Editing a nanobody against a Tetranychidae autophagy-related protein

The target, an autophagy-related protein from Tetranychidae (possibly one domain of it): MRNSSTGSYYKERKDFAARKTECETLKAKYENKIPVIIERYNKERHLNLMEKTKFLVPGDLYVSKLLMIIRDKVRVNENQAIYLVADNKTILTMTKTMAEVYQEHKDEDGFVYITYASQSVFGANSA

The starting nanobody: QVQLQESGGGLVQPGGSLRLSCAASGDISSYLMMGWYRQSPGKQRELVATINNNGGANHVYSVKGRFTISRENAKNAWYLQMNSLKPEDTGVYYCHARINLDLESWGQGTQVTVSS

Predicted complex (target, then binder):
């Protein structure tokens, strides 16, 4: 059974046509910005949930800087390693710009989808 | 789905070395994260080291400087070089792969015993 709209992923809450329209609307207003969906991994146990999931970021922003911004919003303690994952499978390289990430990982709806997760989650910390 | 097989465990004296190997049945070049975990009797499984698909490696504090994780994509394998072994390193060591956010696999475990 699908989750309710509360706490569910953007792709589960909005169909393709709606997501594409929202993306095109944002891009029309904000020239040279990268539309990004940033969400917490649904099995994450240690990092805080961010209130916003839709972001516009400069194309020249480095992934390292984006990670610092997200880390400040979601980290509970200093020792948590945090990863940004594109397309459910690619850990983003710190030295890439968001323009490069967009070129490599843009979804058909126009957004880049990025999931954040802690190191402990990747190791199947079910215990 | 993906099968992992550990090798290289055994009995070793304090101060000795072992090299653990994990062989995967699939192409590891696209795996999100690969790692080693260990479990001592009566304790929960704990992380030892990870290496991601960009080559970034992390080791837990208790093993830094003594253990090194590495990978060899051409052989679909990753390794844990364990030097300066201590009795507290004794446990069952498991290799782990995070293929993507939805899919993971574990090896069966290999015993490492550090004892005189």
């Amino acid at each position: 059974m699908r989750n309710s709209s509360t706490g569910s992923y953007y792709k589960e809450r909005k169909d393709f046509a709606a997501r594409k329209t929202e993306c095109e609307t944002l891009k029309a207003k904000y020239e040279n910005k990268i539309p990004v969906i940033i969400e917490r991994y649904n099995k994450e146990r240690h990092l805080n949930l961010m209130e916003k999931t839709k972001f516009l970021v400069p194309g020249d922003l480095y992934v390292s800087k984006l990670l610092m911004i997200i880390r400040d919003k979601v980290r509970v303690n200093e020792n948590q390693a945090i990863y940004l994952v594109a397309d459910n499978k690619t850990i983003l390289t710190m030295t890439k710009t968001m323009a490069e990430v967009y070129q490599e990982h843009k979804d058909e709806d126009g957004f880049v989808y990025i999931t954040y997760a802690s190191q402990s989650v990747f190791g199947a910390n079910s215990a | 789905q993906v099968q992992l097989q550990e090798s290289g465990g055994g009995l070793v004296q304090p101060g000795g070395s072992l090299r653990l190997s994990c062989a995967a049945s699939g192409d590891i070049s696209s795996y999100l994260m690969m790692g080693w975990y260990r479990q001592s009797p009566g304790k929960q499984r704990e992380l030892v080291a990870t290496i991601n698909n960009n080559g970034g490696a992390n080791h837990v504090y208790s093993v830094k400087g003594r253990f090194t994780i590495s990978r060899e994509n051409a052989k679909n394998a990753w390794y844990l070089q364990m030097n300066s072994l201590k009795p507290e390193d004794t446990g069952v060591y498991y290799c782990h792969a995070r293929i993507n956010l939805d899919l993971e696999s574990w090896g069966q475990g290999t015993q490492v015993t550090v004892s005189s």

The site combines target strand residues Y83, V85, K89, T90, I91 and T115, loop residues including Y41, N88, T93, F122 and G123, and helical Q119 and V121. The nanobody meets it with all three CDRs and some framework. Numbering runs sequentially along each chain, not by an antibody scheme.

Nothing here is measured: structures and binding effects alike are computed. Each variant is built on the template, the best design so far, and compared with it. Edited positions are always the binder's.

1. R98Y/N100M changes two CDR3 residues: R98 hydrogen-bonds to the target backbone at V121 and F122, and N100 rests against target K89. The variant's predicted binding is weaker than the template's. Neither new side chain can be placed reliably. Crowding by the tyrosine ring is conceivable, but the two edits cannot be separated.

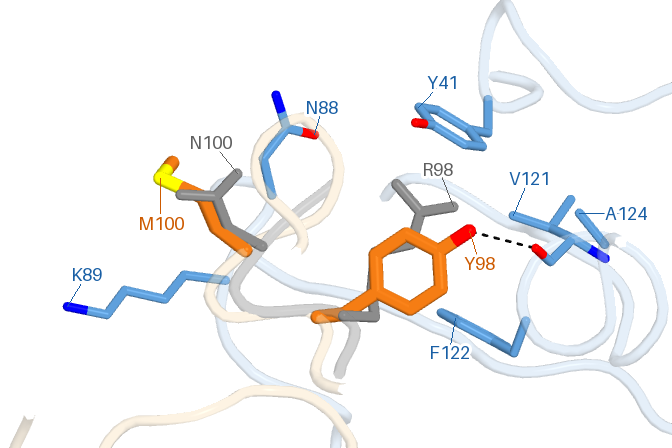
R98Y/N100M near target K89, V121 and F122, with old side chains gray, new ones orange and target residues blue. Only one of the repeated predictions is pictured each time, with dashes for its possible hydrogen bonds; the discussion ignores those that don't recur across predictions.

2. S30Q lengthens a CDR1 serine that only grazes target K89. Predicted affinity stands level with the template's, which is kept. Glutamine grazes the same lysine, suggesting a peripheral position where extra reach gains little.

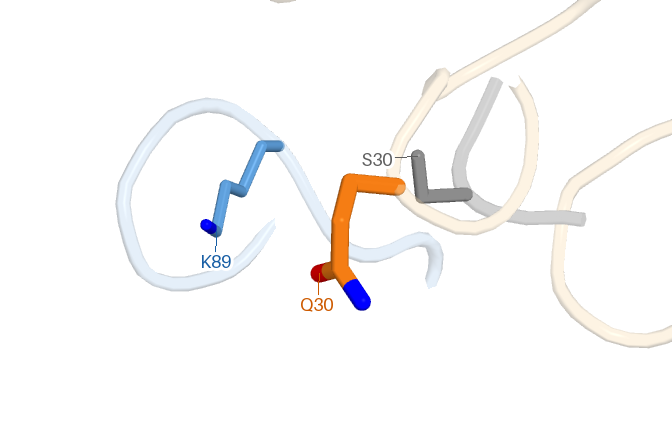
S30Q beside target K89.

3. N54F/R98G replaces two hydrogen-bonding residues: N54 in CDR2 bonds to target T93 and the I91 backbone, and R98 to the V121 and F122 backbone. The modelled interaction is neither stronger nor weaker, so the template stays. F54 packs against target I91, binder N52 loses that contact, and G98 hardly reaches target F122. Either those hydrogen bonds are worth little, or something else in the pair offsets their loss.

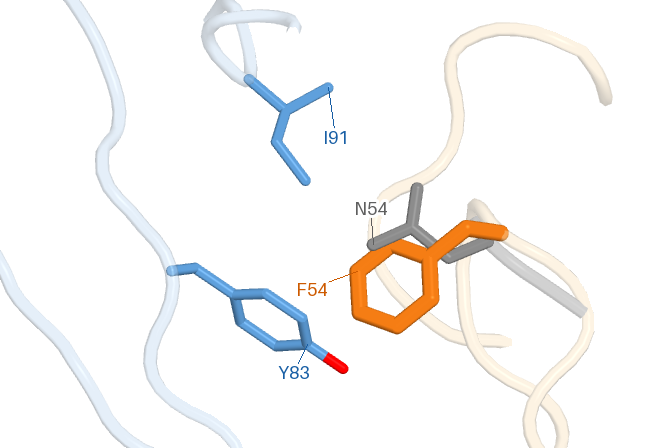
N54F near target Y83 and I91, with the old binder laid onto the new pose.

4. L32G/L101F alters two leucines. L32 in CDR1 lies against target V85, K89, T90, I91 and F122. L101 in CDR3 contacts target Y41, V85, N88, T115 and F122, while its backbone hydrogen-bonds to Y41 and N88. The predicted effect on binding is detrimental. The pose is too uncertain to read contacts from. Glycine presumably leaves a hydrophobic gap and phenylalanine may fit poorly; either could be responsible.

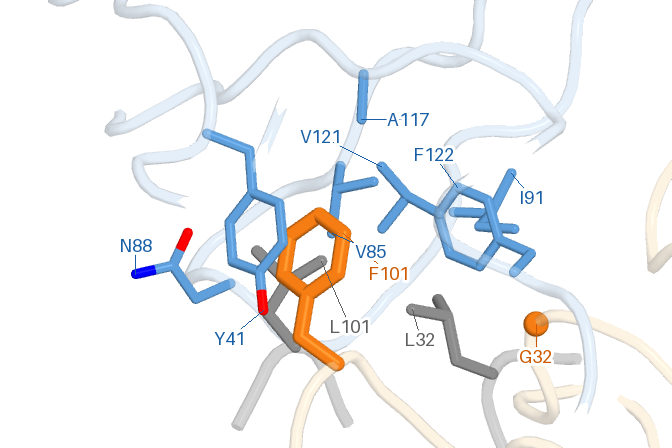
L32G/L101F among target Y41, V85, N88, I91 and F122.

5. Y31L/N52D changes Y31, which has no persistent target contact, and N52, which leans on target I91. This variant is predicted to bind more strongly and becomes the template. L31 likewise makes no steady contact, and D52 still meets I91. The differences lie elsewhere: binder N53 gains a hydrogen bond to the I91 backbone, binder D102 gains one to target Y41, and binder L32 loses target V85. A small resettling of the loops may explain the gain, though neither edit can be credited alone.

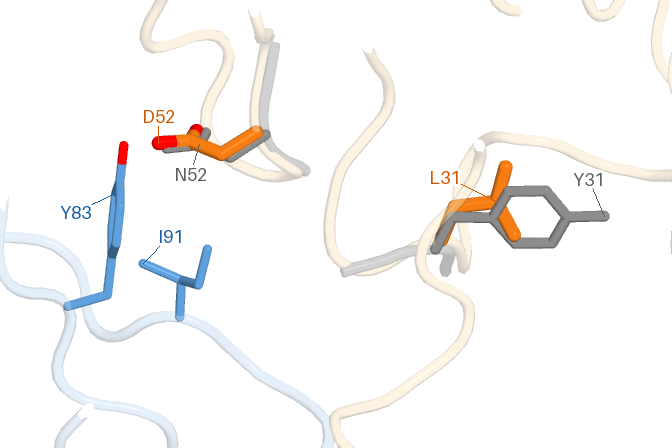
Y31L/N52D with target Y83 and I91.

6. N58M/D102L puts hydrophobic side chains in place of N58, hydrogen-bonded to target Y83, and D102, hydrogen-bonded to target Y41 and N88. Computed affinity falls below the template's. M58 packs against target Q119, L102 finds no lasting partner, and binder N53 loses its bond to the target I91 backbone. Leucine cannot accept hydrogen bonds through its side chain, which makes D102L a plausible but unproven culprit.

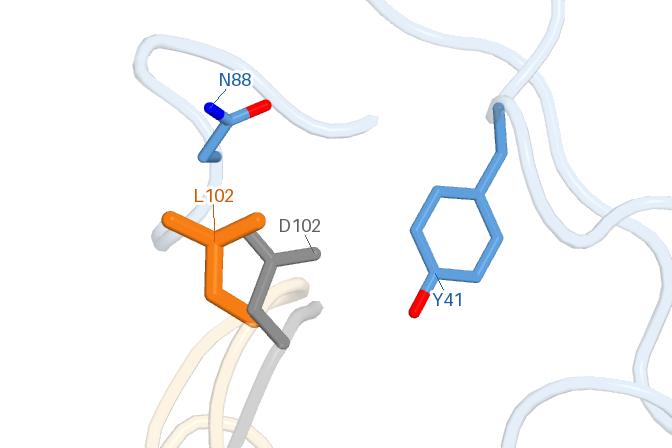
D102L near target Y41 and N88.

7. N100S shortens the asparagine lying against target K89. The predicted interaction is essentially unchanged, and the edit is not kept. Serine just brushes target N88 and K89, while binder D102 gives up its bond to N88 and forms a salt bridge with target K43. The losses and the gain may roughly cancel.

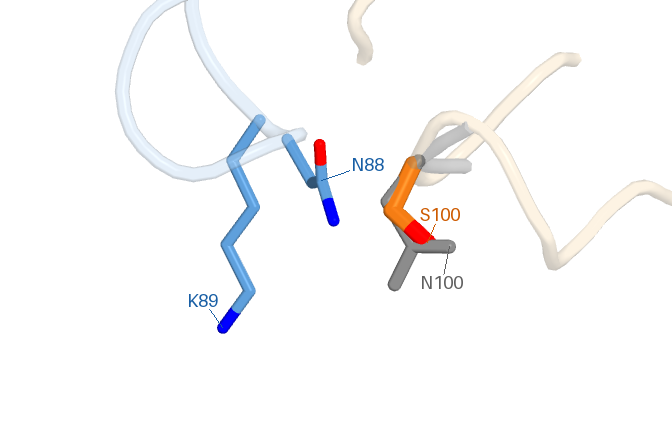
N100S beside target N88 and K89.

8. L101I swaps in an isomer of the leucine that packs among target Y41, V85, N88, T115 and F122. The computed effect on binding is unfavorable. Isoleucine keeps both backbone hydrogen bonds but no longer reaches V85. Binder D102 loses its bond to N88, and binder N53 switches from the target backbone at I91 to K89. Shape appears to matter here as well as hydrophobicity, since isoleucine branches closer to the main chain.

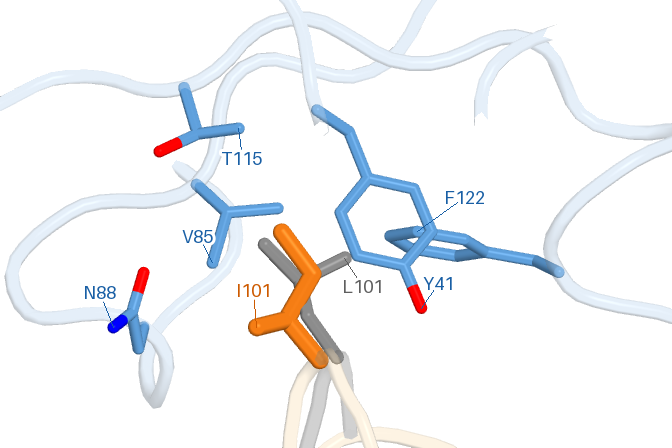
L101I among target Y41, V85, N88, T115 and F122.

9. R98N/E104S shortens two charged CDR3 residues. In this template R98 bonds to the target V121 backbone and packs on F122, while E104 skims target G123. The variant's predicted binding is far stronger, and both edits enter the template. N98 keeps the F122 contact without the hydrogen bond, and S104 skims target N125. The contacts do not explain so large a gain. Shorter, neutral side chains may be easier to accommodate here, but the pair shares the credit.

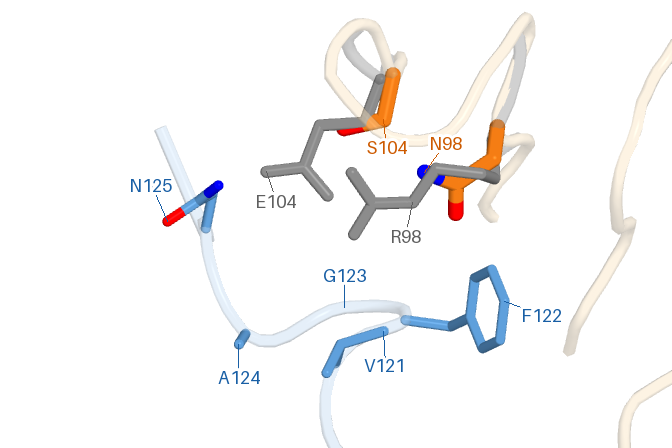
R98N/E104S along target V121, F122, G123, A124 and N125.

10. N53D/D102Q adds a negative charge in CDR2 and removes one in CDR3. N53 packs on target I91 and bonds to its backbone; D102 bonds to target Y41 and N88. Predicted affinity stands far below the template's. Both positions lose their hydrogen bonds, leaving D53 in faint contact with target K89 and I91, and Q102 with Y41 and N88. Binder N54 also stops packing on target T93, although binder T50 now packs on target Q119. Aspartate lacks asparagine's donor group and glutamine is longer than aspartate, so both edits may spoil the bonding geometry.

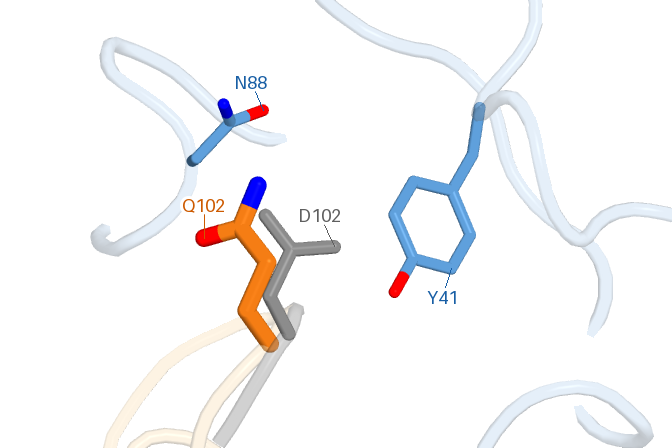
D102Q near target Y41 and N88.

11. M33V shortens the CDR1 methionine that touches target Y83 and F122. The modelled interaction weakens. Valine retains only F122. Binder Y37 gains packing on F122, while binder N54 again loses its packing on target T93. Methionine's long, flexible chain probably suits the span between two aromatic rings better than a short, branched one.

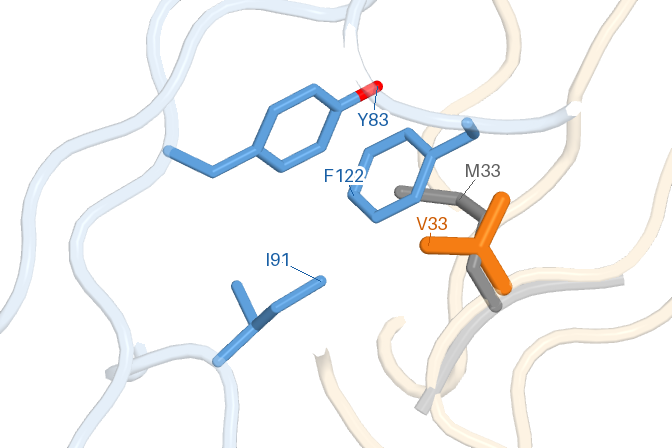
M33V near target Y83, I91 and F122.

12. L101I/D102S edits the leucine with five target neighbors together with the aspartate bonded to target Y41 and N88. The predicted effect is detrimental. I101 keeps its backbone bonds but loses target T115 and F122, and S102 merely packs against Y41. Isoleucine is already disfavored alone on an earlier template, so the serine's share is unclear.

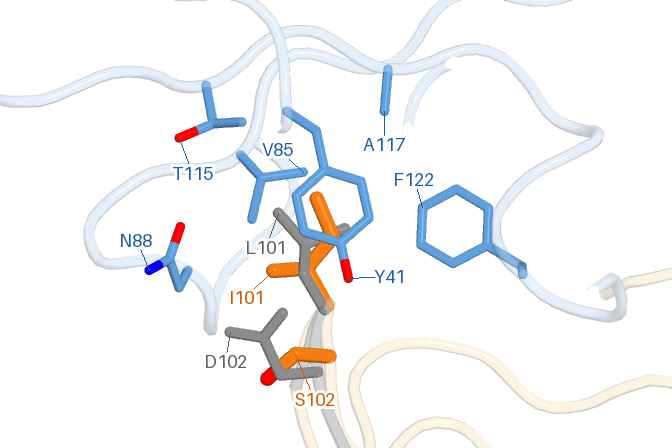
L101I/D102S among target Y41, V85, N88, T115 and F122.

13. N58Y places an aromatic ring where asparagine hydrogen-bonds to target Y83. Binding is predicted to be stronger, and this variant becomes the template. Tyrosine gives up that bond and packs on target Q119, perhaps offering the glutamine a broad, flat surface. Methionine also reaches Q119 in variant 6, but D102L obscures its effect, so a need for a ring is not established.

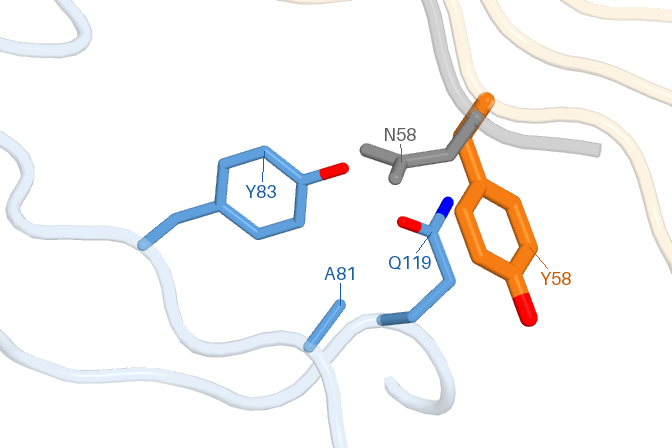
N58Y near target A81, Y83 and Q119.

14. M33I puts isoleucine at the methionine between target Y83 and F122. Computed affinity drops below the template's. Isoleucine touches both rings and adds target I91, yet two hydrogen bonds disappear: binder T50 to target Q119, and binder N54 to the target L92 backbone. As with valine, branching near the main chain may disturb neighboring CDR2 contacts, at a cost the extra packing does not repay.

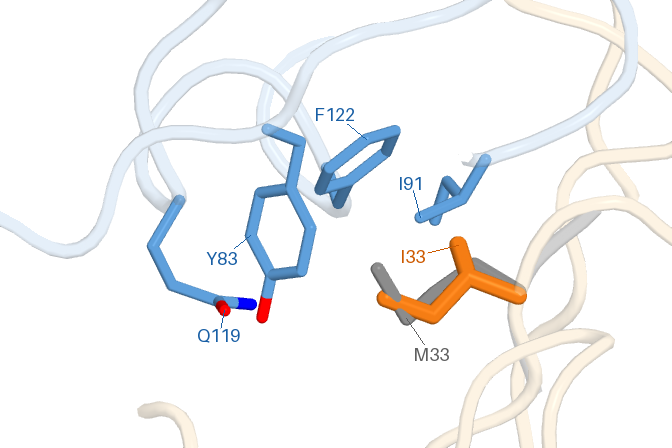
M33I among target Y83, I91, Q119 and F122.

15. N98K installs a long, positive side chain where asparagine rests on target F122. The predicted interaction becomes far weaker. Lysine still touches F122, but binder H96 and W106 both lose target G123, and binder T50 loses its bond to target Q119. Its length or charge probably unsettles this stretch of the interface. That fits the gain when arginine gives way to asparagine in variant 9, though glycine, paired with N54F, brings none.

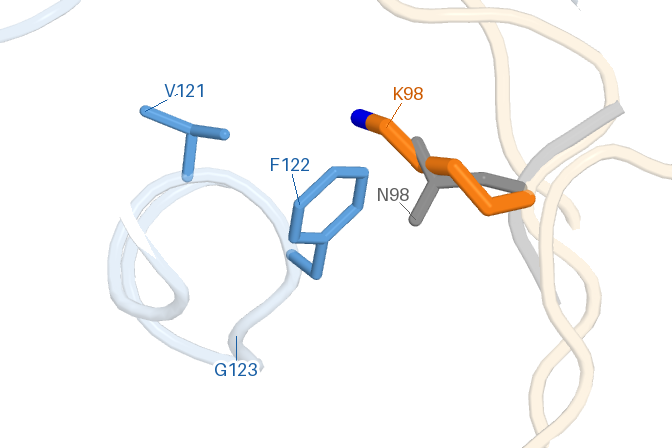
N98K beside target V121, F122 and G123.

The best design is variant 13, carrying Y31L/N52D/N58Y/R98N/E104S. Its interface is modelled with confidence, and it is predicted to bind far better than the starting nanobody.

Its sequence: QVQLQESGGGLVQPGGSLRLSCAASGDISSLLMMGWYRQSPGKQRELVATIDNNGGAYHVYSVKGRFTISRENAKNAWYLQMNSLKPEDTGVYYCHANINLDLSSWGQGTQVTVSS

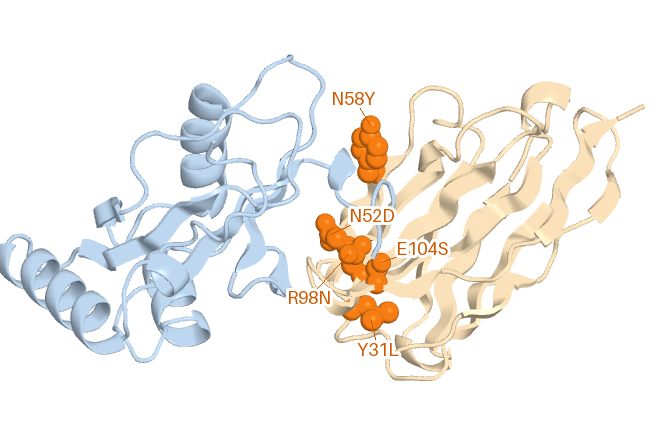
The final complex, with the target pale blue, the binder pale orange and side chains that differ from the start as orange spheres.

For this target, the predictions favor a closely fitted hydrophobic center around its V85, I91 and F122. The binder supplies this with leucine at 101, unbranched methionine at 33 and leucine at 32, though the last is changed only in a pair. Around that center they favor tyrosine at 58 against target Q119, and compact, neutral asparagine at 98 against F122. Hydrogen bonds from binder N53 to the target I91 backbone and from binder D102 to target Y41 and N88 look worth preserving, on evidence from paired edits. L31, D52 and S104 accompany predicted gains without individual proof, while glutamine at 30 and serine at 100 appear neutral.

The predictions argue against valine or isoleucine at 33, isoleucine at 101 and especially lysine at 98. An edit that keeps its own contacts can still cost its neighbors theirs, so each should be judged across the whole interface.